Interface mutations in a minibinder against a Salinivirgaceae TPR-repeat lipoprotein

The surface covered by the binder was a largely helical stretch of a putative PEP-CTERM system TPR-repeat lipoprotein from Salinivirgaceae, where a ridge of methionine, isoleucine and phenylalanine side chains ran between polar and charged residues. All structures and binding effects described here were predicted by computation, and none was measured.

Target sequence, possibly one domain of the protein: MDKALRKEKIYNLIENYNLEEALHEIDEILKQNSQDIDALCFKGKILTKQQQYGDALNIYKHVLRIDPDHEKATTSINMINNILKIRRTFYFENTYTDDELYS

Starting sequence of the 94-residue minibinder: GKMTKENFVELAEALLNFLRERFEPKFVEAMKEFFEDLLEIFEEEGLNVKEIDKYMNEHYKKFSKPYPEYRRIFRKIKALIIDALEDMEEEEDD

Co-folded model of the target and the binder:
């Protein structure tokens, strides 16, 4: 299967939420070439959808070590950092705790 | 790079997941509706600080009247969205 068709297959798998099958294809590519930027980006996208933000961040940082000007990796890291900031902000917020104490 | 529609959807989904763990389902449903309205604005006009602030101020009663105890949380969500938009419009580290 040529490289462009394989990339299109993976893209379609992700868009149809066949994430396990997409990961299998991605991991096969990375086993043969651990520096494949397109495969790394696909994996980062899946990890983000699975809310594995630490692992997604590490994947996109790997992309930037290969190509420091990579736009998608840069914006994805920035977005993930904002998600983590939001998580920290809401760590202690909870309406069930406050409302239950005063109801 | 600037925040894309895909980035905004991912941010909204993450926020809804955090809210679902900590807040009443009715408030979470109200916030989901709020994000759906913002996505529509994003597709039509692009998303910027003034438009978000305008929308949130115009629709504050929709979110605060049924749940006045959530006013502080809604203001915090507004601030977080604005902060993320400003951060994603520039190439500065967080």
């Amino acid at each position: 299967m040529d490289k462009a068709l394989r990339k299109e297959k993976i893209y379609n798998l992700i868009e149809n939420y066949n994430l396990e099958e997409a990961l299998h294809e991605i991991d096969e590519i990375l086993k043969q070439n651990s520096q494949d930027i397109d495969a790394l980006c696909f994996k980062g996208k899946i990890l983000t959808k699975q809310q594995q933000y630490g692992d997604a961040l590490n994947i996109y940082k790997h992309v930037l070590r290969i190509d420091p000007d990579h736009e998608k990796a840069t914006t994805s890291i920035n977005m993930i950092n904002n998600i983590l900031k939001i998580r920290r902000t809401f760590y202690f917020e909870n309406t069930y705790t406050d409302d239950e104490l005063y109801s | 790079g600037k925040m894309t529609k895909e980035n905004f959807v991912e941010l909204a989904e993450a926020l809804l997941n955090f809210l679902r763990e900590r807040f009443e389902p009715k408030f979470v449903e109200a916030m989901k509706e709020f994000f759906e309205d913002l996505l529509e604005i994003f597709e039509e006009e692009g998303l910027n600080v003034k438009e978000i602030d305008k929308y949130m101020n115009e629709h504050y009663k929709k979110f605060s009247k049924p749940y006045p105890e959530y006013r502080r949380i809604f203001r915090k969500i507004k601030a977080l969205i604005i902060d993320a938009l400003e951060d994603m419009e520039e190439e500065e580290d967080d």

Helices 1 and 4 of the binder lay along target M79, I83, I86 and F90, and the loop after helix 1 reached target residues E93 to Y96. Binder E6, R72 and D83 formed salt bridges with target K45, E93 and K85, respectively, and binder K76 also paired with target E93. Each variant was made from, and compared with, the working design, meaning the best binder up to that point. All mutations were in the binder.

(1) The prediction for E to R at position 6 was that binding went sharply down. Binder E6, in helix 1, had formed a salt bridge with target K45, and the variant could not be placed reliably on the target. Arginine plausibly turned an attraction between opposite charges into a repulsion.

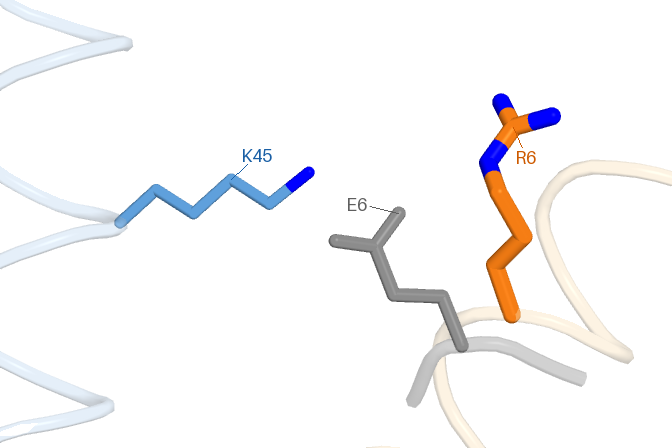
E to R at binder position 6 beside target K45, with the old side chain in gray, the new one in orange and the target in blue. Dashes in these pictures mark polar contacts in a single prediction; some don't hold up in repeat predictions, and the text doesn't count them.

(2) For binding to the target, F to S at position 23 with P to I at position 25 was predicted to be detrimental. Binder F23 had rested against target F90, E93, N94 and T95, whereas binder P25 only grazed target Y96. No dependable complex emerged. Serine probably left the aromatic ring's space unfilled, although the mutations were not separated.

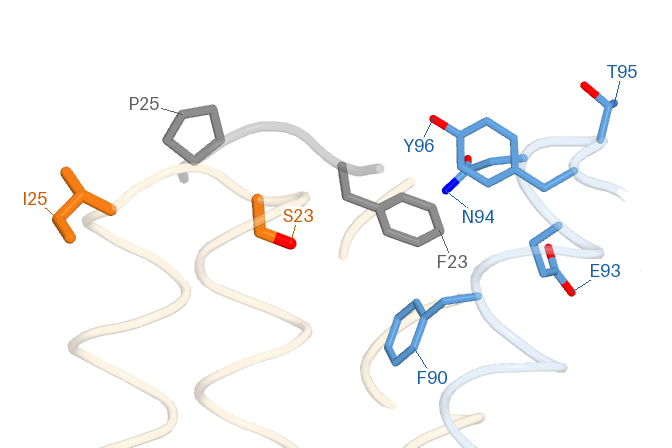
F to S at position 23 and P to I at position 25, with target F90 and E93 to Y96.

(3) For this binder, combining A to I at position 14, R to G at position 72 and D to E at position 83 greatly hindered predicted binding. Binder A14 had sat against target I83, while binder R72 and D83 had paired with target E93 and K85. The variant's placement was uncertain. Crowding by isoleucine, a lost salt bridge or a helix loosened by glycine could each have contributed.

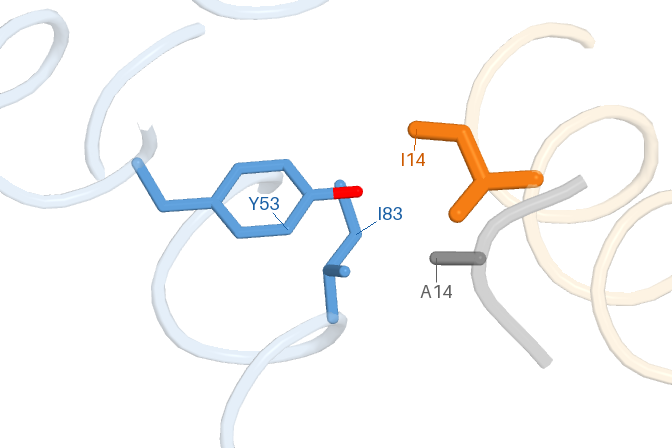
A to I at position 14, with target Y53 and I83.

(4) With E to Q at position 6 and F to L at position 23, binding was expected to fall far below that of the working design. No trustworthy arrangement of the chains was found. Glutamine lacked the charge that had paired with target K45, and leucine lacked the ring that had met target F90 and its neighbours. Either loss may have mattered.

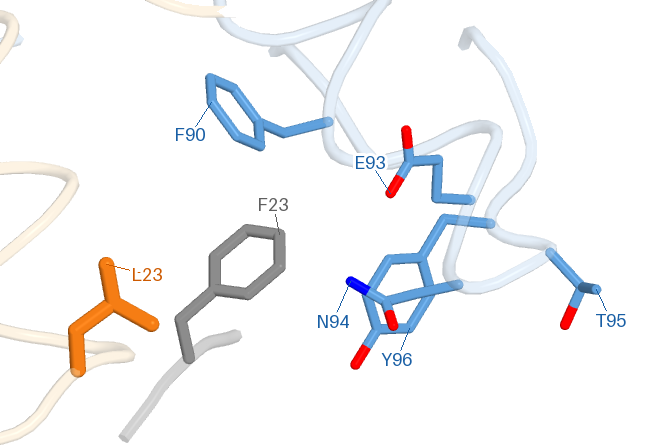
F to L at position 23, with target F90 and E93 to Y96.

(5) The predicted affinity of the variant with F to I at position 18 came out ahead of the working design. Binder F18 had contacted target I83, I86 and R87, whereas the isoleucine met target R87 and F90. Binder N7 gained a hydrogen bond to target T75, and binder D83 lost its salt bridge to target K85. The smaller hydrophobic side chain may have let helix 1 settle better along the ridge. The mutation was carried forward.

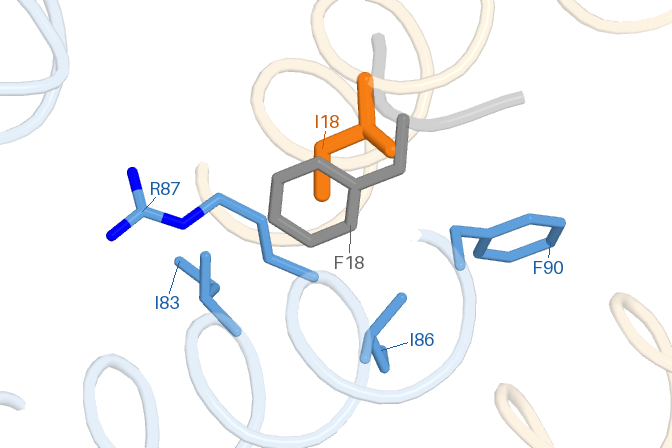
F to I at position 18, with target I83, I86, R87 and F90.

(6) The call for R to Y at position 22 was that predicted binding stayed flat. Binder R22 had lain against target F90 and T95, and the tyrosine lay against target F90 and N94. Binder D83 regained its salt bridge to target K85. The exchange apparently offered no net advantage in this setting, and it was not adopted.

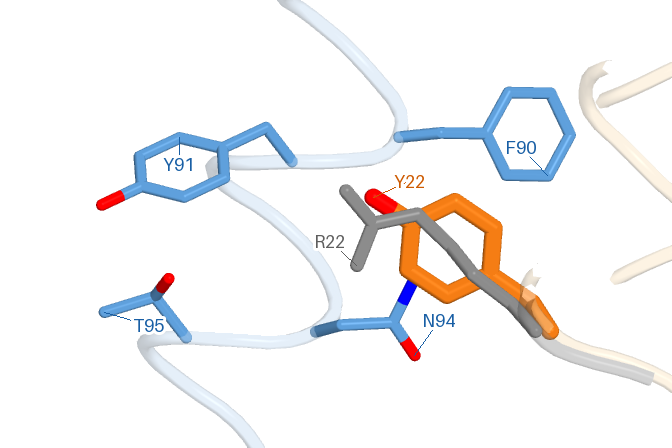
R to Y at position 22, with target F90, Y91, N94 and T95.

(7) For modelled binding, G to Y at position 1 with L to I at position 80 was detrimental. Binder G1 had skimmed target T74 and T75, and the tyrosine found no lasting partner. Binder L80 had touched both I86 and F90 of the target, but isoleucine kept only the former. Branching nearer the backbone may have shortened its reach, though the effect was not isolated.

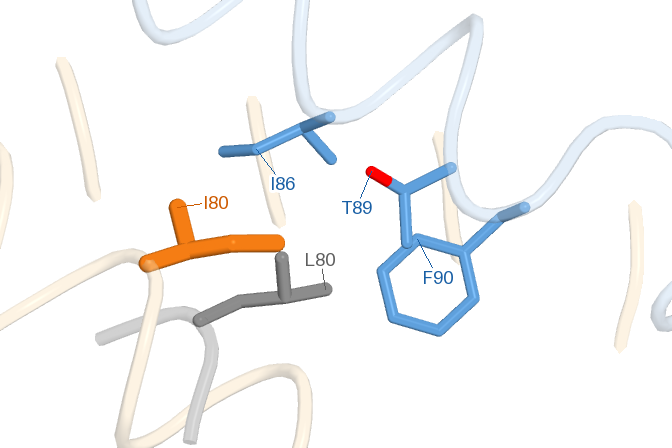
L to I at position 80, with target I86, T89 and F90.

(8) In this binder, T to A at position 4, N to Q at position 7 and R to Y at position 22 together were predicted to hinder binding severely. Binder T4 had made no stable contact, binder N7 had hydrogen-bonded to target T75, and binder R22 had touched target F90 and T95. The variant had no well-defined binding mode. Since the tyrosine alone had been neutral, the cause probably lay in the other mutations or in the combination.

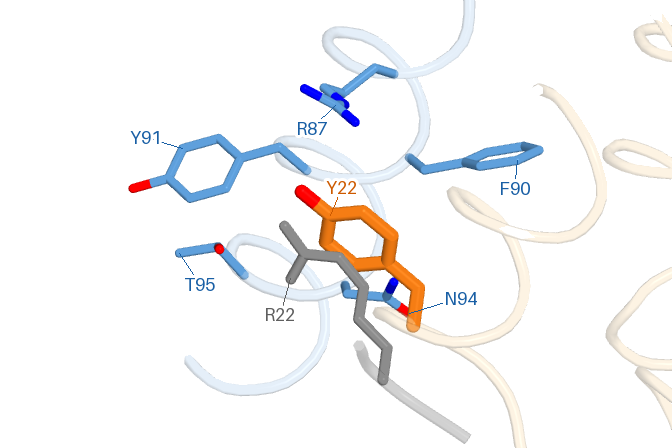
R to Y at position 22, with target R87, F90, Y91, N94 and T95.

(9) Once N to Y at position 7 and R to Q at position 22 were introduced, binding was expected to decrease. The tyrosine replaced a hydrogen bond to target T75 with packing against target T75 and M79. Binder position 22 exchanged contact with target F90 and T95 for a backbone hydrogen bond to target N94. The binder shifted, separating its E6, L80 and A84 from target K72, F90 and N82, respectively, which may have outweighed the new contacts.

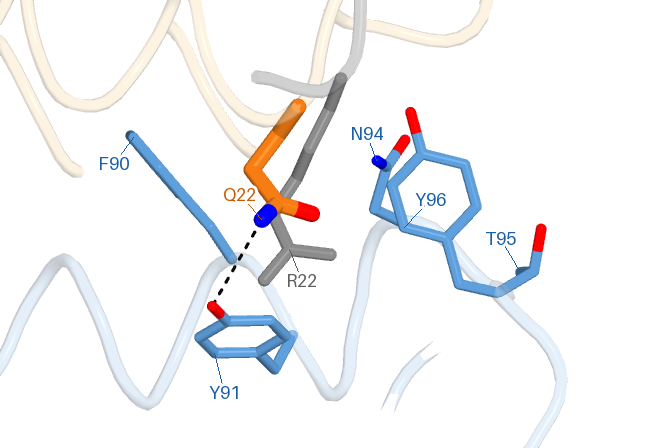
R to Q at position 22, with target F90, Y91, N94, T95 and Y96.

(10) With F to Y at position 23, K to L at position 76 and D to E at position 83, computed affinity came out ahead of the working design. Leucine kept the lysine's contact with target T89 and added target F90. The tyrosine did not hold the phenylalanine's contacts with target F90 and T95, and the glutamate merely brushed target N82, where aspartate had lacked a steady partner. Better nonpolar cover of target F90 was a plausible but unisolated cause. All three mutations were kept.

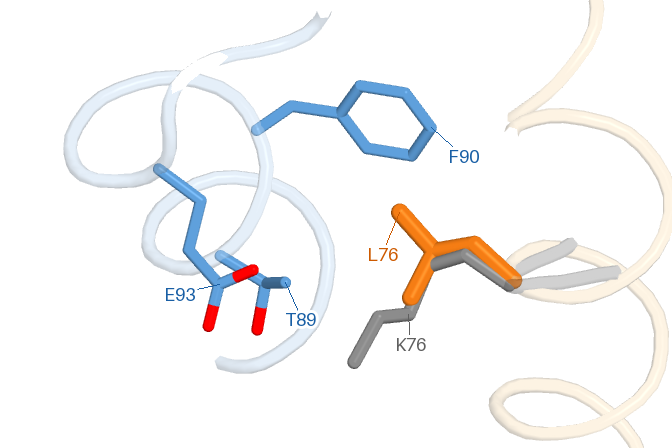
K to L at position 76, with target T89, F90 and E93.

(11) The prediction for N to Q at position 7 was that binding went down. Glutamine preserved contact with target M79 and added a hydrogen bond to target T75. Binder M3 and L11 left target M79 as binder E10 reached it, and binder R22 lost its hydrogen bond to the backbone of target F90. These mixed changes did not clearly explain the decline.

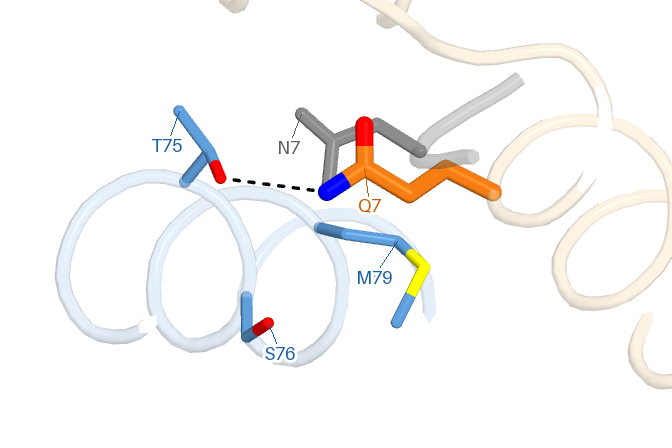
N to Q at position 7, with target T75, S76 and M79.

(12) For binding to the target, R to Y at position 22 was predicted to be beneficial. Tyrosine gave up the arginine's hydrogen bond to the backbone of target F90, stayed against that residue and reached target N94. Among other rearrangements, binder N7 bonded to target T75 and binder E13 paired with target K49. The same mutation had been neutral in variant 6, so its value appeared to depend on the changes since made at binder positions 23, 76 and 83. It joined the working design.

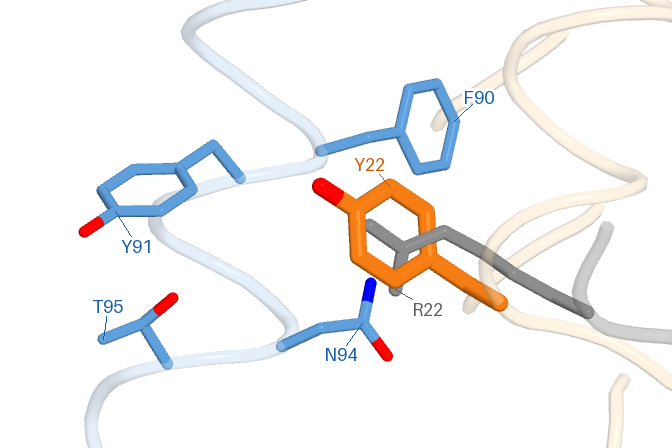
R to Y at position 22, with target F90, Y91, N94 and T95.

(13) For this binder, N to Y at position 7 was computed to be binding-neutral. Tyrosine remained against target M79 and hydrogen-bonded to target N78 and N82 instead of T75, while binder M88 lost contact with target N78 and M79. Gains and losses may have cancelled, and asparagine was retained. Tolerance of this ring suggested that size alone had not been glutamine's drawback.

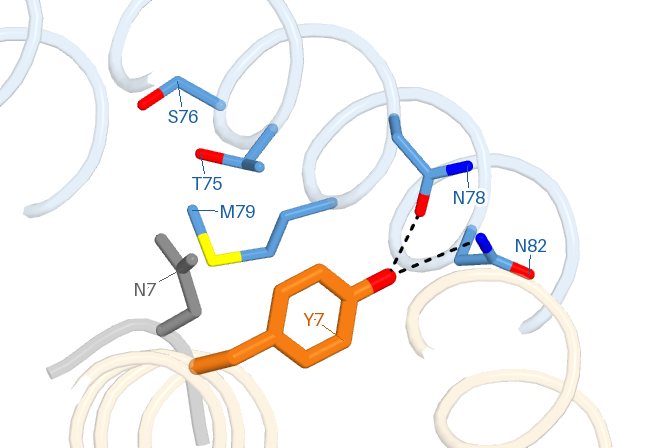
N to Y at position 7, with target T75, S76, N78, M79 and N82.

(14) With L to F at position 11 and I to L at position 77, binding was expected to increase relative to the working design. Binder L11 had scarcely reached target M79, I83 and I86, whereas phenylalanine packed against them. Binder position 77 touched target F90 before and after, and binder L15 gained contact with target I86. The ring probably filled a gap over the ridge, although the leucine may also have contributed. Both mutations were carried forward.

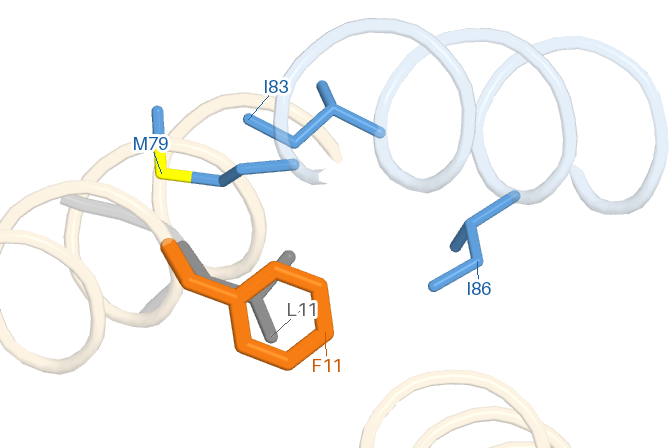
L to F at position 11, with target M79, I83 and I86.

(15) The modelled affinity of the variant with E to D at position 10, P to K at position 66 and D to E at position 87 came out even with the working design. Binder D10 stayed on target M79 and added salt bridges to target K45 and K49. Binder position 66 remained without a steady partner, and binder E87 kept the hydrogen bond to target N82 but lost the backbone bond to target N78. The new charge pairs may have been offset by that loss or by competition from water. None of the mutations was kept.

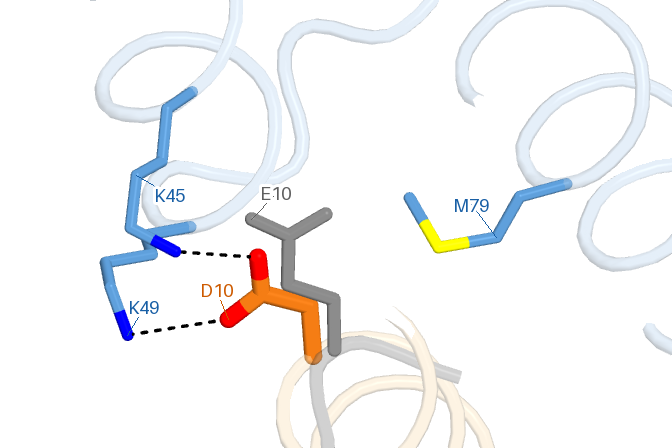
E to D at position 10, with target K45, K49 and M79.

(16) The call for L to A at position 19 with Y to F at position 23 was a steep drop in predicted binding. Alanine lost the leucine's contact with target F90. Phenylalanine still met that residue but lost the tyrosine's packing and hydrogen bond with target N94. Binder L76 and L80 also parted from target F90, suggesting that the whole nonpolar cluster had loosened. Neither mutation was tested alone.

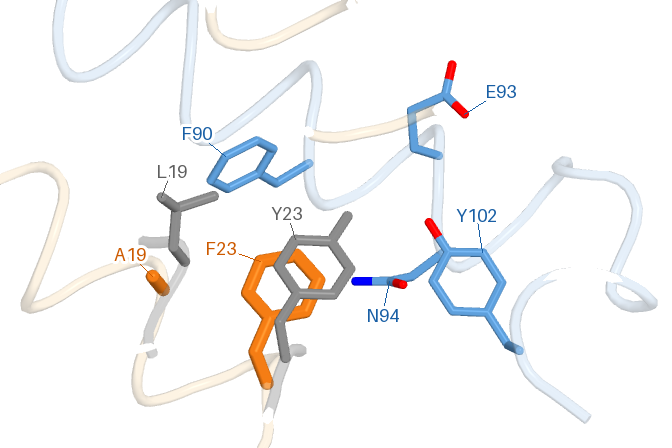
L to A at position 19 and Y to F at position 23, with target F90, E93, N94 and Y102.

(17) For binding to the target, E to F at position 91 was predicted to be neutral. The glutamate, in a binder loop, had made no persistent contact, and the phenylalanine leaned on target T74. A ring touching a small polar residue at the rim probably buried too little surface to matter, and it was not adopted.

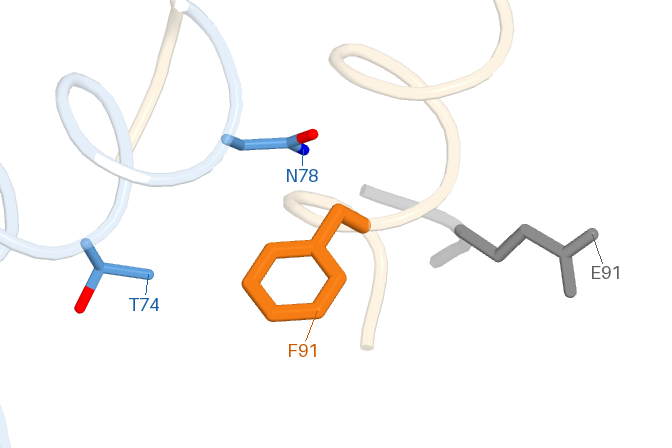
E to F at position 91, with target T74 and N78 and the old binder superposed on the new pose.

The best design overall was variant 14, which was predicted to bind far better than the starting design and had a confidently modelled interface. Its new residues were F11, I18, Y22, Y23, L76, L77 and E83.

Final sequence: GKMTKENFVEFAEALLNILREYYEPKFVEAMKEFFEDLLEIFEEEGLNVKEIDKYMNEHYKKFSKPYPEYRRIFRLLKALIIEALEDMEEEEDD

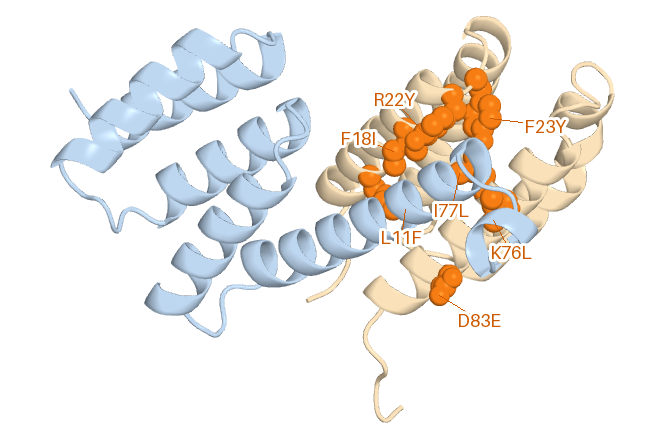
The final complex, with the target in pale blue, the binder in pale orange and side chains that differ from the start as orange spheres.

Taken together, the predictions favored close nonpolar cover of the target's ridge. Over target M79, I83 and I86, this meant an aromatic ring at binder position 11, supported by binder A14, L15 and M88. Around target F90, it meant isoleucine rather than phenylalanine at binder position 18, leucines at positions 19, 76, 77 and 80, and tyrosines at positions 22 and 23 that also reached target N94. Only the gains at positions 18 and 22 were isolated, and the latter depended on the surrounding sequence.

At the rim, the favored design complemented the target's charges. Acidic binder residues at positions 6, 13 and 83 faced target lysines, binder R72 paired with target E93, and binder N7 and D87 hydrogen-bonded to target T75 and N82. The predictions disfavored arginine at binder position 6 and glutamine at position 7, as well as combinations that shortened binder L19, removed the ring at position 23 or put isoleucine at position 80. Variants that added salt bridges at position 10 or an outlying ring at position 91 brought no predicted gain.